Designing an antibody Fv against a RelE/ParE family toxin

Our target is a type II toxin-antitoxin system RelE/ParE family toxin from Gammaproteobacteria.

Target sequence: MKNVKFYLRGHARTDIAKIRQYTIKEWGHNQWDKYKVALFKKLQSLANNPHMGANIEEVSSNAFRFPINNHVIYYAKREDTIVFVGV

Starting antibody, numbered sequentially along each chain: VH: QVQLVQSGGEVKKPGASVKVSCKASGYLSTNVFISWVRQAPGQGLEWMGWILVDNGKTKYAQKVQGRVSMTIDTHTSTANMELRSLRSDDTAVYYCAKGYPPNPFDDRKQKDNVWGQGTTVTVSS VL: DVVMTQSPLSLPVTLGQPASISCRSSQSLENKFFGSGLSWFQQRPGQSPRRLIYKVSNRSSGVPDRFSGSGSGTDFTLKISRVEAEDVGVYYCMQSTQSPWTFGGGTKVEIK

Structure prediction before any mutation:
């Protein structure tokens, strides 16, 4: 069984960079490594099972959102990949 | 749940140093910090700093910067706080506390916050 | 440094009645990704502090559900829905959104 490929675009990329920058500054690289593992496991789970998130019908039948703690992960299904557009 | 047991109270003269220990009753996870908070008689709580267990990184409050050292001995699961060049206004109860750095993706462990019983340090002439 | 201001400084309460404590920060404690680093602590007479609430509204382990936190930005509140005798003590808010971590001055809760 293969993991669905995913990509980070736009706000998803910059949001993750902000989390990384803050975490490394405050706690160090090892703490970010732990957070990154947790984050990417979640992203891969959503990519493998897009319907875990709620469809955003007003945008498209292929647009989804998934709440996590204090923000929402936004993603879109394309052919055989998933594109994360917000974190 | 891990418990924190601190060393006994101490009486010191101005200019001396004190080391307060904080021993965990079990394994200290590498994803925790130990913070130190003090409370002068009849006063509120004052944060002194923290130390990360995994890499020994510290942050100190400016008021004690240069006089304080925080360390972790992972073999004994013991955090130590040393305060040098003591003044009478360092008289306080010193607490250690265990907590977790905030995790934006998984906050389940943040429910846990454990405090030691406190160590009274008296600085008098 | 972020200054944390509590009110009231002294709060006489009646057993079984609600109580409310306010905490204001000199700067916004909002953080999109980590939440607001606002905690509430209780210190009973002669005891160590214990954390009641973290990230504004989350109860720590073992904290009764009569304690609740709310607020955003710079304004935060701790509520006790029905005060019990064991709730006597001093309550502190603390911000950990930025270093140095800073405490409020405390609110002494005592029975009328």
């Amino acid at each position: 069984m293969k993991n669905v490929k995913f990509y980070l675009r736009g706000h998803a990329r910059t949001d993750i960079a902000k989390i990384r920058q803050y975490t490394i500054k405050e706690w160090g690289h090892n703490q970010w490594d732990k957070y990154k593992v947790a984050l990417f496991k979640k992203l891969q789970s959503l990519a493998n099972n897009p319907h875990m998130g709620a469809n955003i019908e007003e945008v498209s039948s292929n647009a989804f959102r998934f709440p996590i703690n204090n923000h929402v992960i936004y993603y879109a299904k394309r052919e055989d990949t998933i594109v994360f557009v917000g974190v | 749940q891990v418990q924190l047991v601190q060393s006994g109270g101490e009486v010191k003269k101005p200019g001396a140093s004190v080391k307060v220990s904080c021993k965990a009753s079990g394994y200290l996870s590498t994803n925790v910090f130990i913070s130190w908070v003090r409370q002068a008689p009849g006063q509120g709580l004052e944060w002194m700093g923290w130390i990360l267990v995994d890499n020994g990184k510290t942050k100190y409050a400016q008021k004690v910067q240069g006089r304080v050292s925080m360390t972790i001995d992972t073999h004994t699961s013991t955090a130590n706080m040393e305060l040098r060049s003591l003044r009478s206004d360092d008289t306080a109860v010193y607490y250690c506390a265990k907590g977790y750095p905030p995790n934006p993706f998984d906050d389940r462990k943040q429910k846990d916050n454990v405090w030691g019983q406190g160590t009274t340090v008296t600085v008098s002439s | 440094d972020v200054v944390m201001t509590q009110s009231p400084l002294s709060l006489p309460v009646t057993l079984g009645q609600p109580a409310s404590i306010s905490c204001r920060s000199s700067q916004s404690l909002e953080n999109k990704f980590f939440g607001s680093g606002l905690s509430w602590f209780q210190q009973r007479p002669g005891q160590s502090p214990r954390r009641l609430i973290y990230k504004v509204s989350n109860r720590s382990s073992g904290v009764p559900d009569r304690f609740s936190g709310s607020g955003s930005g710079t304004d935060f509140t701790l509520k006790i829905s029905r005060v019990e005798a064991e709730d006597v003590g001093v309550y502190y808010c603390m911000q950990s959104t930025q270093s140095p971590w800073t405490f409020g001055g405390g609110t002494k809760v005592e029975i009328k």

Every structure we discuss is a computational prediction, and every outcome is calculated from the modelled interface rather than measured.

1. We begin with heavy-chain Pro102Asn and light-chain Phe33Asp. The proline rests against target Trp27 and hydrogen-bonds through its backbone to Tyr35, while the phenylalanine lies among target Asp15, Lys18, Ile19 and His71. Together, the substitutions are predicted to destabilize the complex severely. The variant cannot be placed reliably, so its contacts are unknown. Charge repulsion from target Asp15 and a looser heavy-chain loop are both plausible causes, but we cannot separate them.

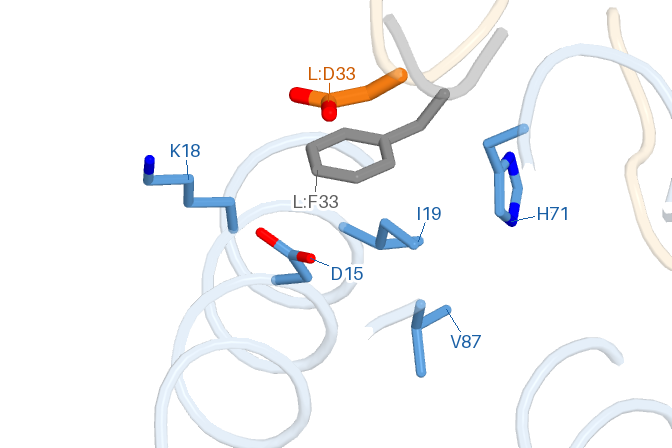
Light-chain Phe33Asp is laid onto the parent pose near target Asp15, Lys18, Ile19 and His71, with the old side chain gray, the new one orange and target residues blue. The close-ups each come from a single predicted structure, whose polar contacts are dashed; the text follows the consensus of the predictions, so the two can differ.

2. Next, heavy-chain Asp54Asn accompanies light-chain Phe33Met. The aspartate touches target Asn30, and the phenylalanine occupies the patch around target Ile19. Predicted binding is about the same, so the parent sequence stays. The asparagine only grazes the target; the methionine meets target Lys18, Ile19 and Tyr22, and its backbone bonds to His71. Elsewhere, light-chain Lys55 gains a hydrogen bond to target Asn69, while light-chain Lys32 loses its salt bridge to target Asp15. Gains and losses may cancel.

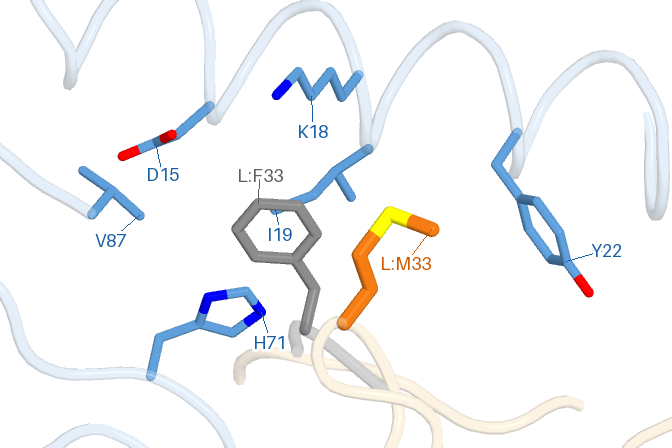
Light-chain Phe33Met is shown with target Lys18, Ile19, Tyr22 and His71.

3. Light-chain Gly35Tyr puts a large ring where glycine just brushes target Asn70. Predicted binding is weaker. The tyrosine does settle against that asparagine, so contacts alone do not explain the loss. Perhaps the loop depends on glycine's small size or backbone freedom.

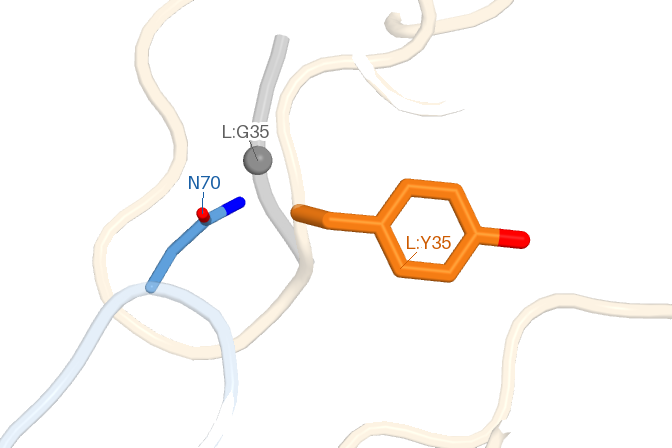
Light-chain Gly35Tyr appears beside target Asn70.

4. Light-chain Gln98Lys adds a positive charge at a position with no lasting target contact. The predicted stability of the complex is essentially unchanged, and we keep the parent sequence. Lysine finds no steady partner either, which probably explains the indifference.

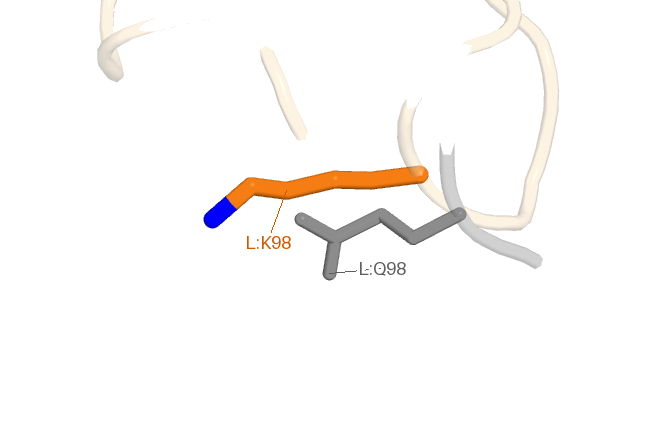
Light-chain Gln98Lys is shown with no target residue close enough to draw.

5. Now we combine light-chain Phe34Leu and Gly35Asn. The phenylalanine leans on target Tyr22, and the glycine skims target Asn70. This pair is predicted to destabilize the complex. Leucine still reaches target Tyr22, and the new asparagine contacts target Asn70 and bonds to its backbone. However, light-chain Lys32 and Phe33 both lose hold of target Asp15, suggesting a loop adjustment that costs more than the new hydrogen bonds repay.

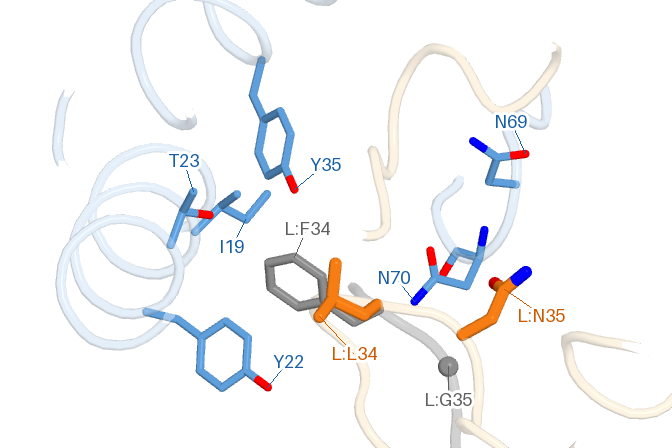
Light-chain Phe34Leu and Gly35Asn appear with target Ile19, Tyr22, Tyr35 and Asn70.

6. Light-chain Phe33Tyr adds a hydroxyl to the ring lying against target Asp15, Lys18, Ile19 and His71. We see little change in predicted binding, and the substitution is not kept. Tyrosine preserves those contacts, hydrogen-bonds to target Asp15 and bonds through its backbone to target His71. The new bonds may only offset the cost of taking polar groups out of water.

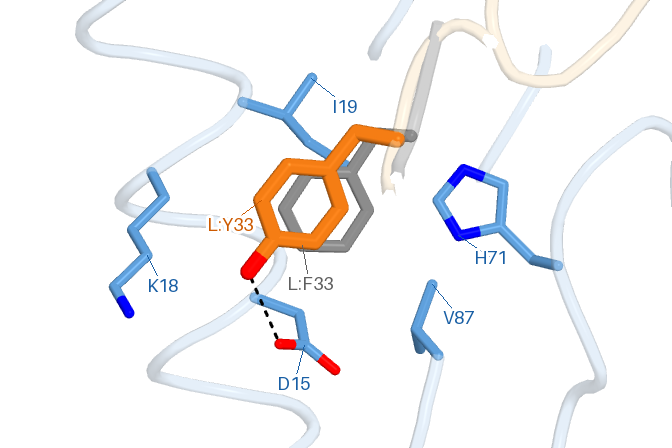
Light-chain Phe33Tyr is drawn among target Asp15, Lys18, Ile19 and His71.

7. In CDR-H3, heavy-chain Pro101Gly removes a ring that touches target Trp27 and Gln31. The complex is predicted to be less stable, and no dependable binding arrangement emerges. Proline restricts a backbone whereas glycine frees it, so the substitution may sacrifice both contact surface and loop shape.

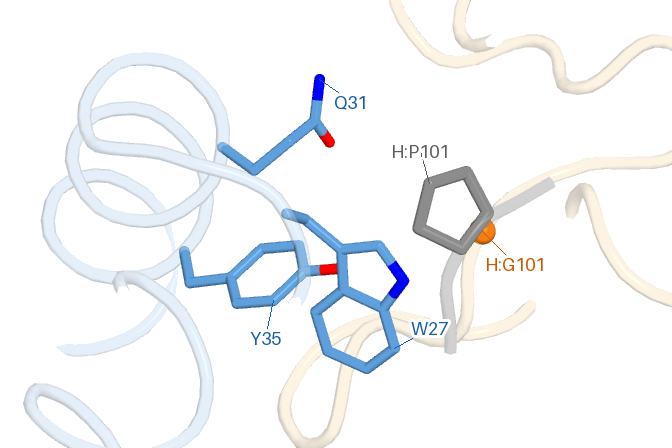
Heavy-chain Pro101Gly is shown near target Trp27, Gln31 and Tyr35.

8. Next door, heavy-chain Pro102Tyr replaces the proline that contacts target Trp27 and bonds through its backbone to target Tyr35. The result is weaker predicted binding. Tyrosine retains the backbone bond and gains packing and a hydrogen bond with target Asn69, but leaves target Trp27. Proline's fit or rigidity probably matters more, which would also agree with trial 1.

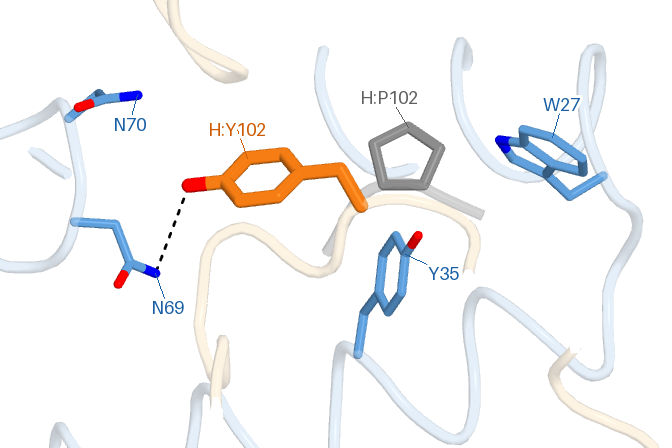
Heavy-chain Pro102Tyr appears with target Trp27, Tyr35, Asn69 and Asn70.

9. Light-chain Phe34Leu now comes alone, replacing the ring against target Tyr22. It is predicted to destabilize the complex. Leucine keeps that contact, but heavy-chain Phe105 loses its packing with target Tyr35. A broad aromatic face seems to suit this spot better than a branched chain, and this substitution could account for the loss in trial 5.

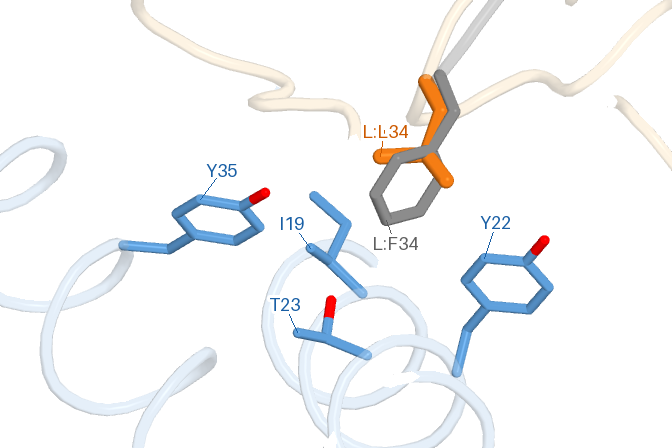
Light-chain Phe34Leu is drawn with target Ile19, Tyr22, Thr23 and Tyr35.

10. Light-chain Phe33Ala cuts the side chain touching target Asp15, Lys18, Ile19 and His71 down to a methyl. Predicted binding holds roughly level, and the parent sequence remains. Alanine touches target Ile19 and bonds through its backbone to His71. The salt bridge to target Asp15 disappears, while light-chain Lys55 gains a bond to target Asn69. The ring appears dispensable here, perhaps because other contacts compensate.

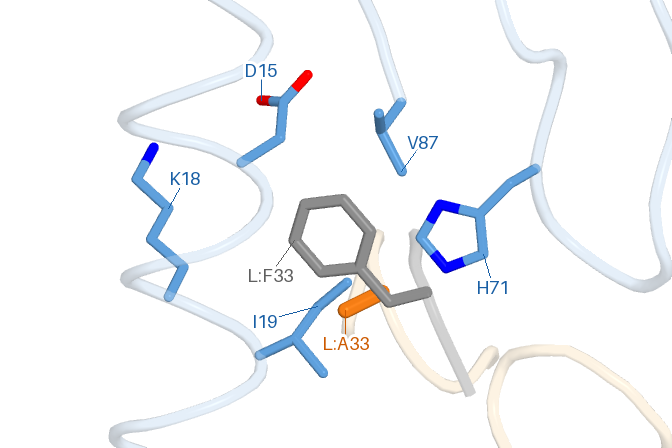
Light-chain Phe33Ala is shown among target Asp15, Lys18, Ile19 and His71.

11. Light-chain Thr97Asp introduces a negative charge where threonine grazes target Tyr22. The predicted effect is about neutral, so threonine stays. Aspartate makes the same glancing contact, and heavy-chain Pro104 picks up target His71. The substituted side chain is probably too peripheral to matter much.

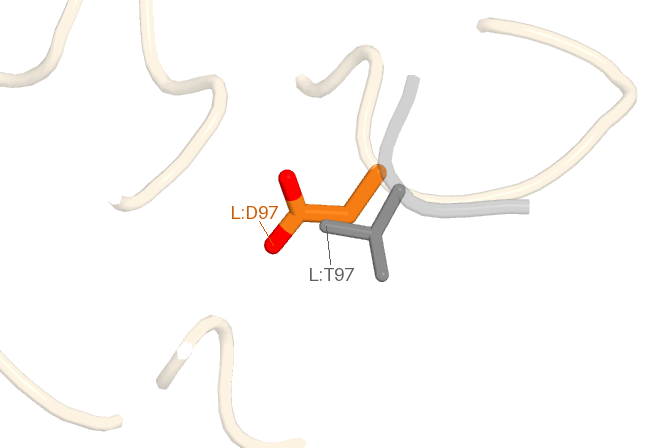
Light-chain Thr97Asp appears without any target residue near enough to draw.

12. Heavy-chain Asn31Ser shortens a side chain resting against target Lys34. Predicted binding is neither clearly stronger nor weaker, and the parent sequence is retained. Serine hydrogen-bonds to the same lysine, apparently an even exchange for the packing it replaces.

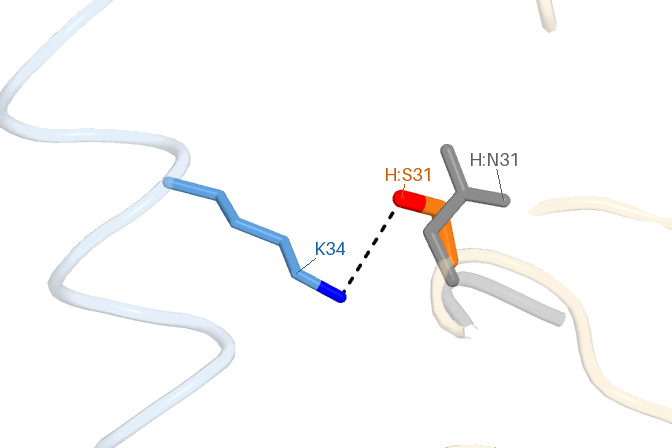
Heavy-chain Asn31Ser is drawn beside target Lys34.

13. Light-chain Thr97Ala trims the threonine at the edge of target Tyr22. Predicted stability hardly moves, and we leave the substitution behind. Alanine has no persistent target contact. Together with trial 11, this suggests that the side chain contributes little.

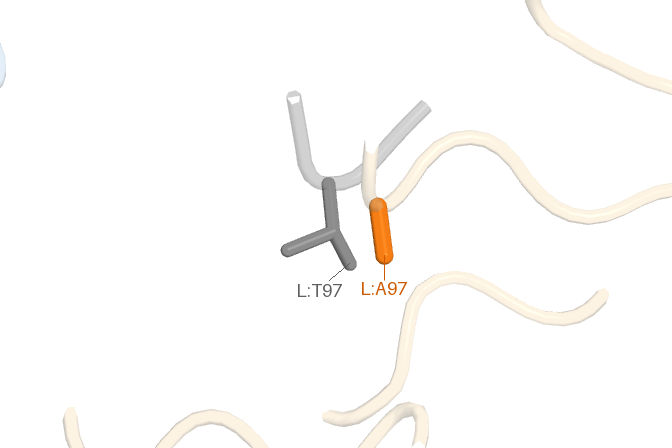
Light-chain Thr97Ala is shown with no target residue within drawing range.

14. Heavy-chain Asp54Asn, by itself, neutralizes the residue touching target Asn30. It is predicted to stabilize the complex and enters the parent sequence. Asparagine only brushes target Gln31 and Lys34, but its neighbours rearrange. Heavy-chain Lys57 trades hydrogen bonds to the target backbone for packing against Trp27 and Gly28, and heavy-chain Lys59 bonds to the backbone of target Lys25. The benefit may therefore be indirect, and the accompanying methionine may have masked it in trial 2.

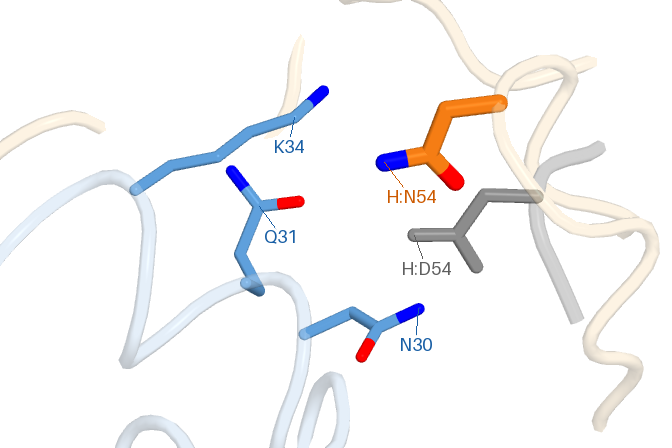
Heavy-chain Asp54Asn appears with target Asn30, Gln31 and Lys34.

15. On this new parent sequence, heavy-chain Phe33Ile replaces a ring that lies against target Trp27. Predicted binding weakens. Isoleucine still touches the tryptophan, and new hydrogen bonds form nearby, but heavy-chain Lys57 loses target Gly28 and heavy-chain Lys59 loses its bonds to the target backbone. The flat ring may seat this region better.

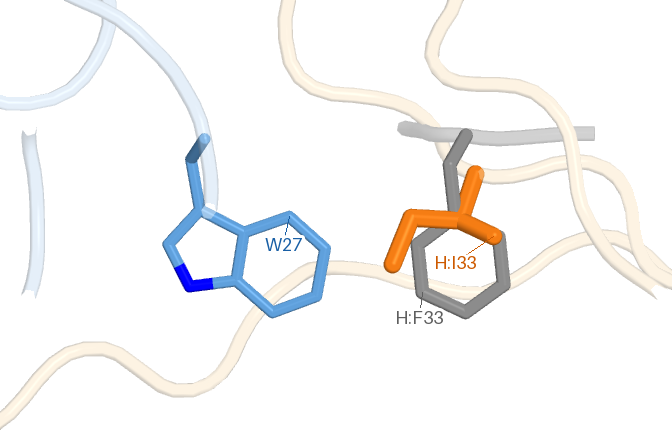
Heavy-chain Phe33Ile is shown beside target Trp27.

16. Heavy-chain Asp106Asn removes the charge from a residue in light contact with target Asn69. Predicted binding is stronger, and we carry the substitution forward. Asparagine's contact is just as faint, so the contacts offer no explanation. One possibility is that a neutral amide is easier than a carboxylate to shield partly from water.

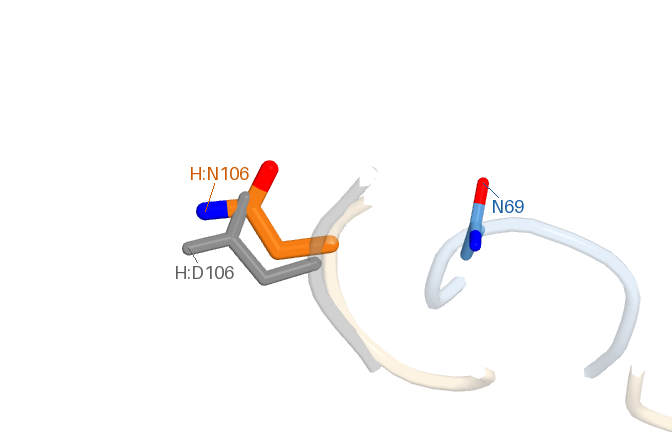
Heavy-chain Asp106Asn is drawn near target Asn69.

17. Light-chain Phe33Tyr returns on the updated parent sequence, where phenylalanine contacts target Asp15, Lys18, Ile19 and His71 and bonds through its backbone to Asn70. This time it is predicted to destabilize the complex. Tyrosine again bonds to target Asp15, but gives up His71 and the bond to Asn70, although heavy-chain Phe105 now reaches that histidine. The contrast with trial 6 suggests that the hydroxyl's effect depends on how the surrounding loops sit.

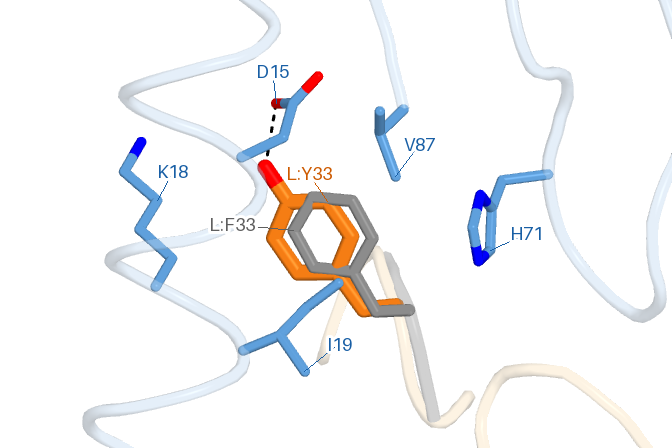
Light-chain Phe33Tyr appears among target Asp15, Lys18, Ile19, His71 and Val87.

18. Heavy-chain Phe105Met is paired with light-chain Phe33Trp. The heavy-chain ring contacts target Ile19, Tyr35, Leu39 and Ile68, and the light-chain ring contacts target Asp15, Lys18, Ile19 and His71. The pair is predicted to stabilize the complex, and both are kept. Methionine lies along target Ala38, Leu39, Lys42 and Ile68. Tryptophan retains the old ring's packing partners, adds target Val87 and hydrogen-bonds to its backbone. A flexible chain and a larger ring may share this largely hydrophobic surface better, though neither can be credited alone.

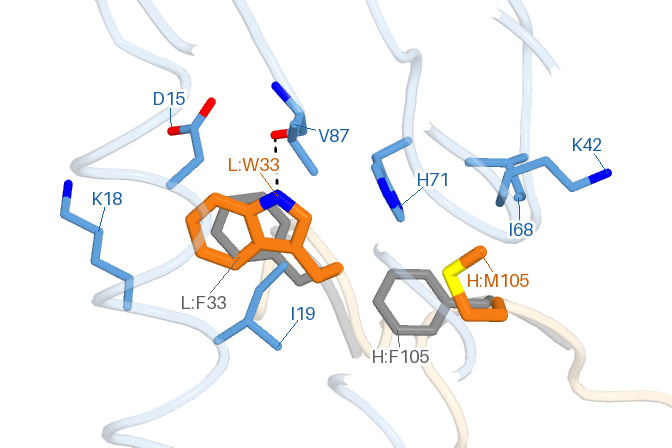
Light-chain Phe33Trp and heavy-chain Phe105Met are shown with target Ile19, Lys42, Ile68, His71 and Val87.

The best design overall comes from trial 18 and carries heavy-chain Asp54Asn, Phe105Met and Asp106Asn with light-chain Phe33Trp. Its predicted binding is much stronger than that of the starting antibody, and its interface is modelled with confidence.

Final sequence: VH: QVQLVQSGGEVKKPGASVKVSCKASGYLSTNVFISWVRQAPGQGLEWMGWILVNNGKTKYAQKVQGRVSMTIDTHTSTANMELRSLRSDDTAVYYCAKGYPPNPMNDRKQKDNVWGQGTTVTVSS VL: DVVMTQSPLSLPVTLGQPASISCRSSQSLENKWFGSGLSWFQQRPGQSPRRLIYKVSNRSSGVPDRFSGSGSGTDFTLKISRVEAEDVGVYYCMQSTQSPWTFGGGTKVEIK

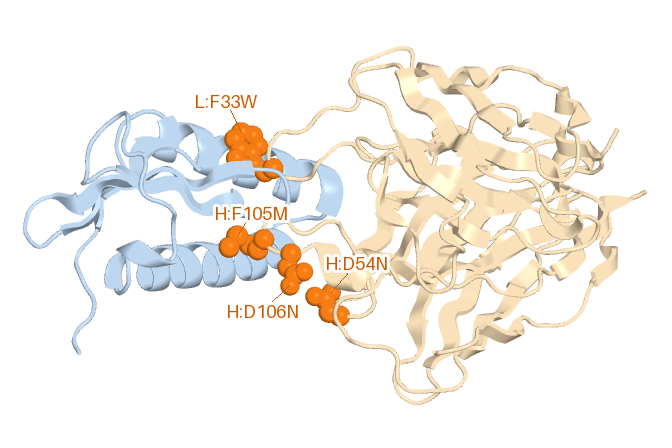
The whole final complex shows the target in pale blue and the antibody in pale orange, with side chains that differ from the start as orange spheres.

So what does this target want from a binder? The predictions favor a hydrophobic enclosure for target Trp27, including an aromatic ring at heavy-chain 33 and prolines at heavy-chain 101 and 102. Heavy-chain Trp50 and Leu52 and light-chain Trp101 also line it, although no trial tests them. Against target Tyr22, they favor phenylalanine over leucine at light-chain 34.

Across the surface formed by target Ile19, Leu39, Ile68 and Val87, the favored combination is flexible methionine at heavy-chain 105 with bulky tryptophan at light-chain 33. At the margins, heavy-chain 54 and 106 do better with neutral amides than with acids, while heavy-chain 31 and light-chain 97 and 98 tolerate the substitutions tried.

The predictions argue against replacing those prolines, swapping the rings at heavy-chain 33 or light-chain 34 for branched chains, or putting a large ring at light-chain 35. At light-chain 33, tyrosine is neutral at best, and aspartate is suspect, though tested only in a pair. Above all, an added hydrogen bond does not by itself mean stronger predicted binding, especially when existing packing is lost.